Side-chain substitutions in a minibinder against a YbhB/YbcL family protein

The target was a YbhB/YbcL family Raf kinase inhibitor-like protein from Alphaproteobacteria.

Target sequence: MRWTGKPRDSGGCHHAAMSDAFGDNEAVPVKFTKDGYNTSPPFSWGGLPDGTRELALVFEGVTPATHEPWVHWLVYKIPADAEDLPSGFKHAREPEEPMHVLQGSNGLGNVGYDGPSGTVGRTYRYRIRLFALDRAMDLEPGLDWKTFERAIKGHVLDQAELHARYERPG

Starting binder sequence: PARVRKLNPRVVEMVVDGESYLLDDEQAMNVIMDAMNEEDIGTEEEWNAVLLALIAEQGVTPASEEERREALAQ

Every structure and effect reported here was computed rather than measured.

1. The first variant carried D34R. In the starting design, which served as the reference, binder Asp34 in helix 1 hydrogen-bonded to target Thr119 and Tyr124. Under D34R, the predicted affinity moved downward. The arginine only grazed those two residues, and its positive charge may have been unwelcome near target Arg122. The substitution was discarded.

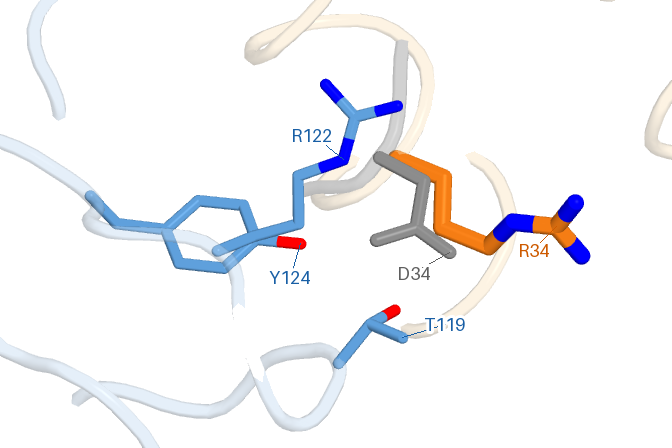
D34R beside target Thr119, Arg122 and Tyr124, with the old side chain gray, the new one orange and target residues blue. Only one of the repeated predictions is pictured each time, with dashes for its possible hydrogen bonds; only those that persist from model to model count as bonds in the text.

2. M33F replaced a helix 1 methionine that lay against target Trp70, His72 and Tyr124. Our calculations indicated that it disfavored complex formation. The phenylalanine kept these partners and reached target Ser117 and Gly118, but binder Met29 and Met36 lost contacts. The rigid ring may have displaced its neighbors, and Met33 was retained.

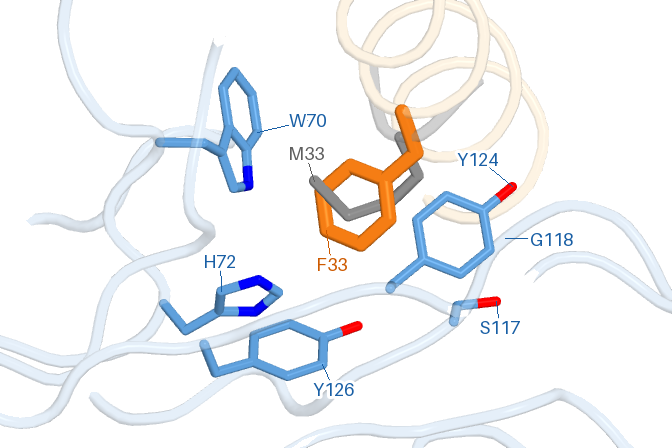
M33F with target Trp70, His72, Ser117, Gly118, Tyr124 and Tyr126.

3. E38Q removed the charge from a binder loop residue that formed a salt bridge with target Arg122. The substitution was expected to leave affinity essentially intact. The glutamine found no stable partner, which suggested that the bridge had contributed little, as is common for ion pairs exposed to water. The reference was unchanged.

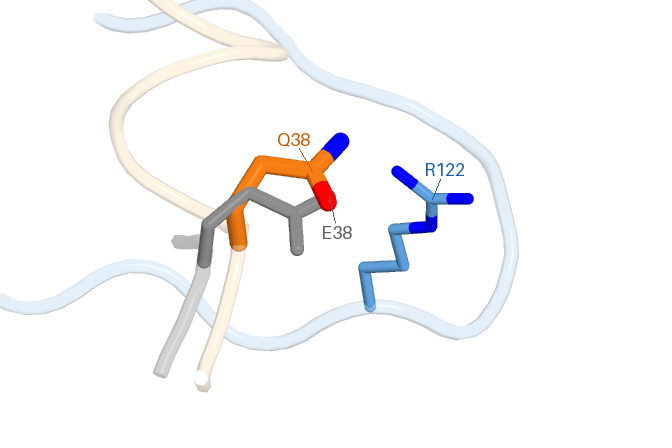
E38Q near target Arg122.

4. A28Q/M33L/M36H altered three helix 1 positions. Ala28 had skimmed target Leu108, Met33 had contacted target Trp70, His72 and Tyr124, and Met36 had rested on target Val62, Thr63 and Trp70, with a backbone hydrogen bond to Thr63. Set against the reference, the variant was predicted to bind far more weakly. It could not be placed reliably on the target. Changing two hydrophobic contacts at once may have been responsible, but the effects could not be separated, and none of the three substitutions was kept.

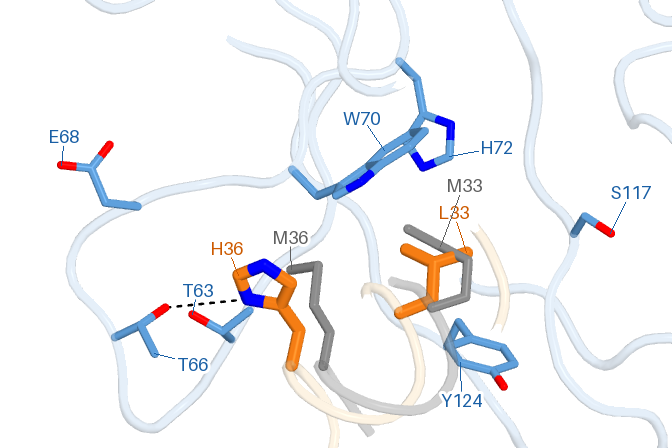
M36H and M33L with target residues including Thr63, Trp70, His72 and Tyr124.

5. K6R/D25S changed two binder residues that hydrogen-bonded to target Asn110. Lys6, in strand 1, also touched target Gly109, while Asp25, in helix 1, touched target Leu108 and lay near the like charge of target Asp114. With this pair, the binder appeared in the model to bind less tightly. Arg6 kept the Asn110 bond and added one to the Leu108 backbone, but Ser25 merely brushed Leu108, and binder Met33 lost target Trp70. Those losses may have outweighed the gain. The pair was dropped.

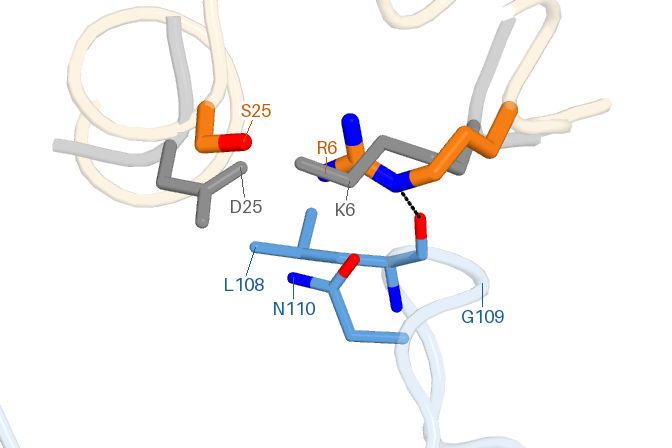
K6R and D25S beside target Leu108, Gly109 and Asn110.

6. K6M/D25L/M29Q replaced the same two partners of target Asn110, along with binder Met29, which lay in helix 1 against target Lys34, Trp70, His72, Leu108, Asp114 and Ser117. Under these substitutions, the computed affinity fell sharply. No dependable arrangement of the complex emerged. Methionine and leucine side chains could not supply the hydrogen bonds to Asn110, a plausible cause, although M29Q may also have contributed. The starting design remained the reference.

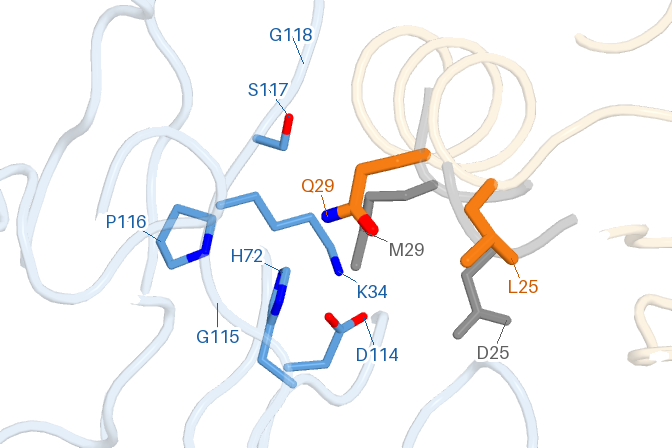
M29Q and D25L with target residues including Lys34, His72, Asp114 and Ser117.

7. I32M exchanged a helix 1 isoleucine that rested against target Trp70. Our calculations indicated that it favored complex formation. Methionine had the same single partner, so the contacts alone did not explain the gain, though a longer, unbranched chain may have settled more easily against the indole ring. This variant became the reference.

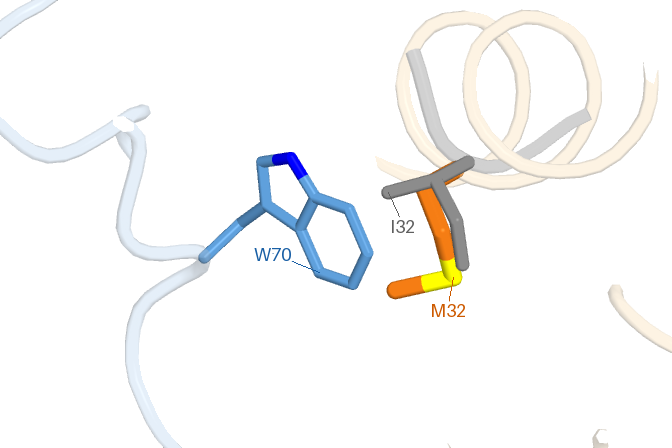
I32M against target Trp70.

8. M29D/N37Q altered two helix 1 residues. Met29 had contacted target Lys34, Trp70, His72, Leu108 and Asp114, and Asn37 had touched target Tyr124. The pair was expected to raise affinity. Asp29 hydrogen-bonded to target Trp70 and Ser117, while Gln37 stayed against Tyr124. Binder Glu26 also gained a salt bridge with target Arg168, and binder Asn30 a hydrogen bond to the backbone of target Gly118. The polar groups around position 29 probably suited a carboxylate, although neither substitution was tested alone. Both were carried forward.

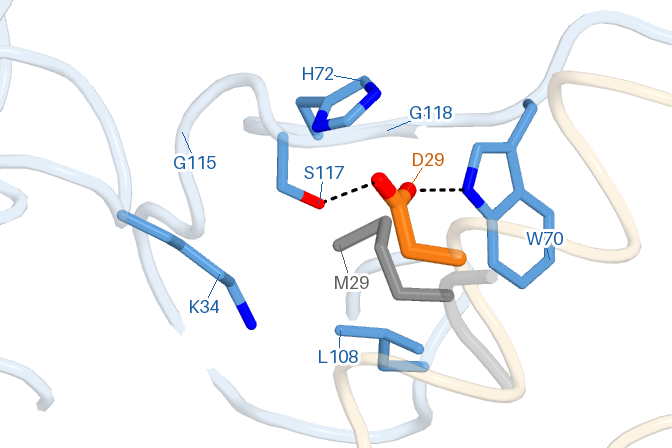
M29D with target residues including Lys34, Trp70, His72 and Ser117.

9. K6Y replaced the strand 1 lysine, which now lay along target Leu108 and Gly109 and hydrogen-bonded to target Asn110. Compared with the reference, the variant showed far inferior predicted binding. Tyrosine touched all three residues but made no hydrogen bond, and binder Val4 and Asp25 lost contact with target Trp70 and Leu108, respectively. This loop seemed to suit a slender, flexible donor better than a ring. Lys6 was retained.

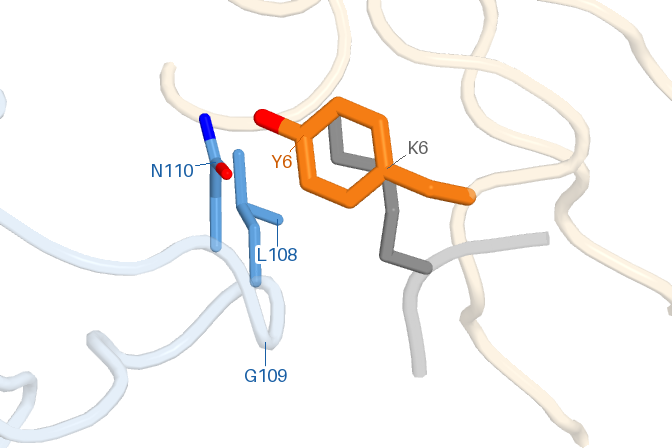
K6Y beside target Leu108, Gly109 and Asn110.

10. D29A/M36L/I41L changed three binder residues. Asp29 had hydrogen-bonded to target Trp70 and Ser117, Met36 had covered target Gly61, Val62, Thr63 and Trp70, and Ile41, in a loop, had no lasting target contact. With these substitutions, the binder was modelled as binding much less tightly. Ala29 hardly reached the target, Leu36 traded target Gly61 and Val62 for His67, and Leu41 stayed clear of the interface. Loss of the aspartate's hydrogen bonds was a likely contributor, though it was not isolated. The variant was set aside.

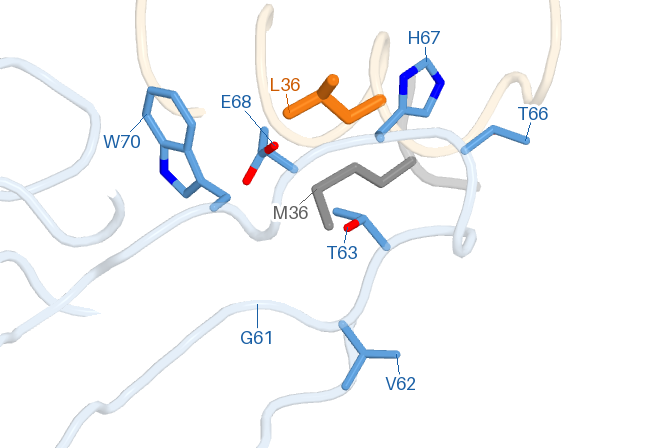
M36L with target residues including Gly61, Val62, Thr63, His67 and Trp70.

11. N30T replaced a helix 1 asparagine that lay against target Gly118 and hydrogen-bonded to its backbone. Under N30T, the predicted affinity moved upward. Threonine lost the bond and made only glancing contact with target Gly118 and Thr119, so the contacts did not account for the improvement. The variant became the new reference.

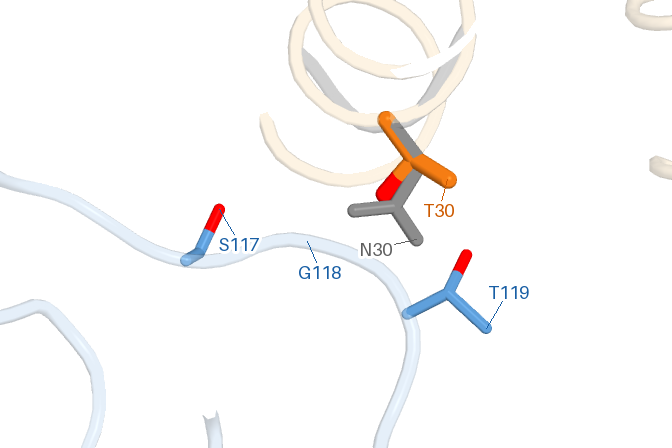
N30T near target Ser117, Gly118 and Thr119.

12. A28Q, this time alone, enlarged a helix 1 alanine that only just reached target Trp70 and Leu108. Our calculations indicated that it disfavored complex formation. Glutamine pressed against both residues, while binder Val4 lost its contact with Trp70. The larger, polar side chain may have crowded this hydrophobic spot, and Ala28 was kept.

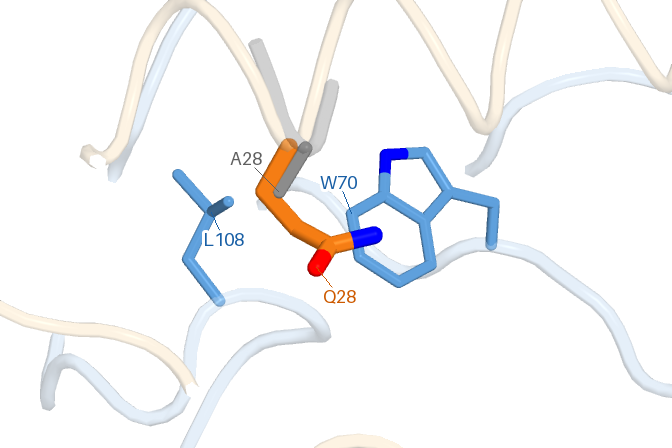
A28Q beside target Trp70 and Leu108.

13. M32Q put an amide in place of the binder methionine lying against target Trp70. The substitution was expected to leave affinity about the same. Glutamine maintained the contact with the ring. Together with I32M, this suggested that a long, unbranched shape mattered more here than hydrophobicity. Met32 stayed in the reference.

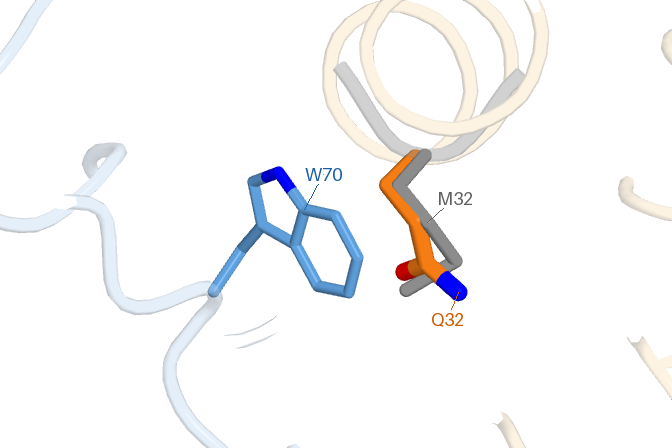
M32Q against target Trp70.

14. E26R/M36I/V50A touched both helices. In helix 1, Glu26 had formed a salt bridge with target Arg168, and Met36 had contacted target Gly61, Val62, Thr63 and Trp70, whereas Val50 in helix 2 had no persistent target partner. Set against the reference, the variant was predicted to bind better. Arg26 formed a salt bridge with target Asp35 and a hydrogen bond to the backbone of target Lys34, despite lying near the positive Arg168. Ile36 kept its predecessor's partners except Trp70, Ala50 made no steady contact, and binder Asp29 gained a hydrogen bond to target His72. The added polar interactions may have explained the gain, but no single substitution could be credited. All three were carried forward.

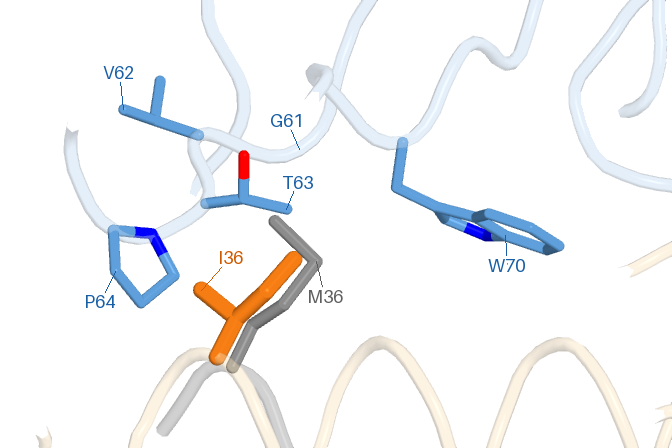
M36I with target Gly61, Val62, Thr63, Pro64 and Trp70.

15. M33D introduced a charge where the binder's methionine lay among target Gly61, Trp70, Tyr124 and Tyr126. With M33D, the binder was predicted to bind less tightly. Aspartate touched both tyrosines and hydrogen-bonded to Tyr126, but no longer reached Gly61 or Trp70, and binder Asp29 exchanged its bond to target His72 for other polar contacts. A short, charged side chain was probably a poor match for this aromatic pocket. Met33 was retained.

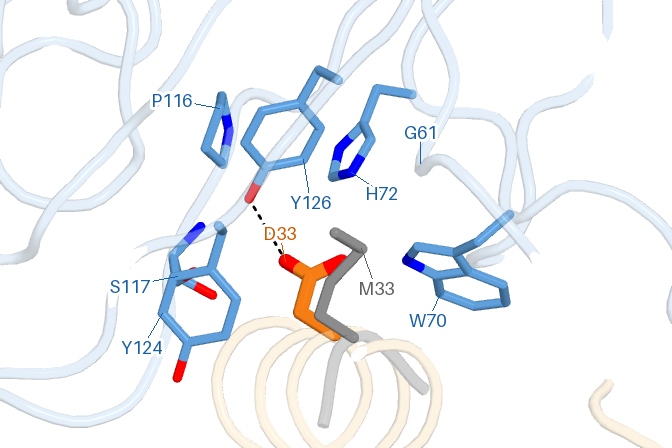
M33D with target residues including Gly61, Trp70, Tyr124 and Tyr126.

16. D34M replaced the binder aspartate that hydrogen-bonded to target Thr119 and Tyr124 and, by now, formed a salt bridge with target Arg122. Under D34M, the computed affinity did not move appreciably. Methionine lay against Arg122 and Tyr124 without the polar bonds, and binder Asp25 gained a salt bridge with target Lys34. Packing and adjustments elsewhere may have compensated, which suggested that the result with D34R reflected arginine's charge or bulk more than the missing hydrogen bonds. The reference was unchanged.

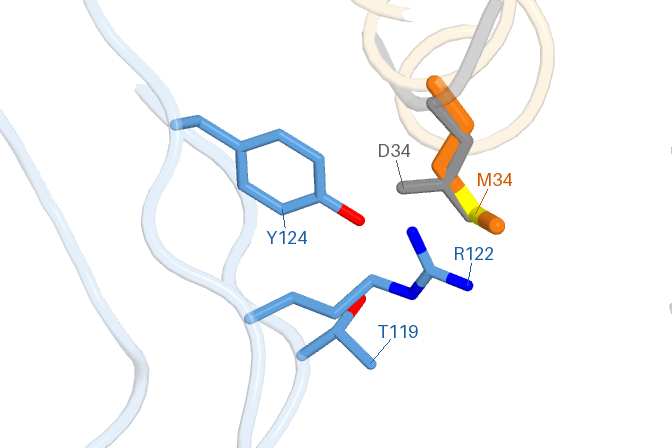
D34M beside target Thr119, Arg122 and Tyr124.

The best design overall was variant 14, which carried E26R/M29D/N30T/I32M/M36I/N37Q/V50A relative to the start. It was predicted to bind far better than the starting design, and its interface was modelled with confidence.

Final binder sequence: PARVRKLNPRVVEMVVDGESYLLDDRQADTVMMDAIQEEDIGTEEEWNAALLALIAEQGVTPASEEERREALAQ

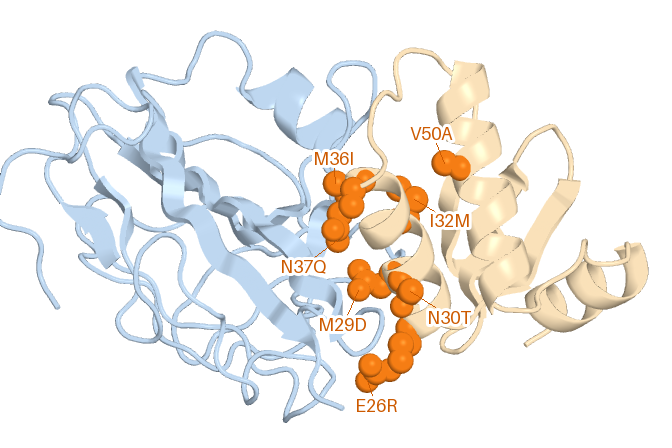
The final complex, with the target pale blue, the binder pale orange and side chains that differ from the start shown as orange spheres.

The predictions favored an interface carried by binder helix 1 and centered on target Trp70. They favored a flexible, hydrophobic methionine at binder position 33, among the target's aromatic rings, and a long, unbranched methionine or glutamine at 32, against Trp70. The best design also had aspartate at 29, hydrogen-bonded to target Trp70, His72 and Ser117, arginine at 26 facing target Asp35, isoleucine at 36 over target Gly61 to Thr63, and glutamine at 37 beside target Tyr124, although these four were introduced only in combinations. Threonine was preferred to asparagine at 30.

Toward the target's Leu108 to Asn110 loop, the predictions favored keeping binder Lys6 and Asp25 as hydrogen-bonding partners for Asn110, with a small alanine at 28. Binder position 34 accepted aspartate or methionine, and the charge at 38 appeared dispensable. The calculations argued against tyrosine at 6, glutamine at 28, phenylalanine or aspartate at 33, and arginine at 34, even where the new side chain touched more of the target.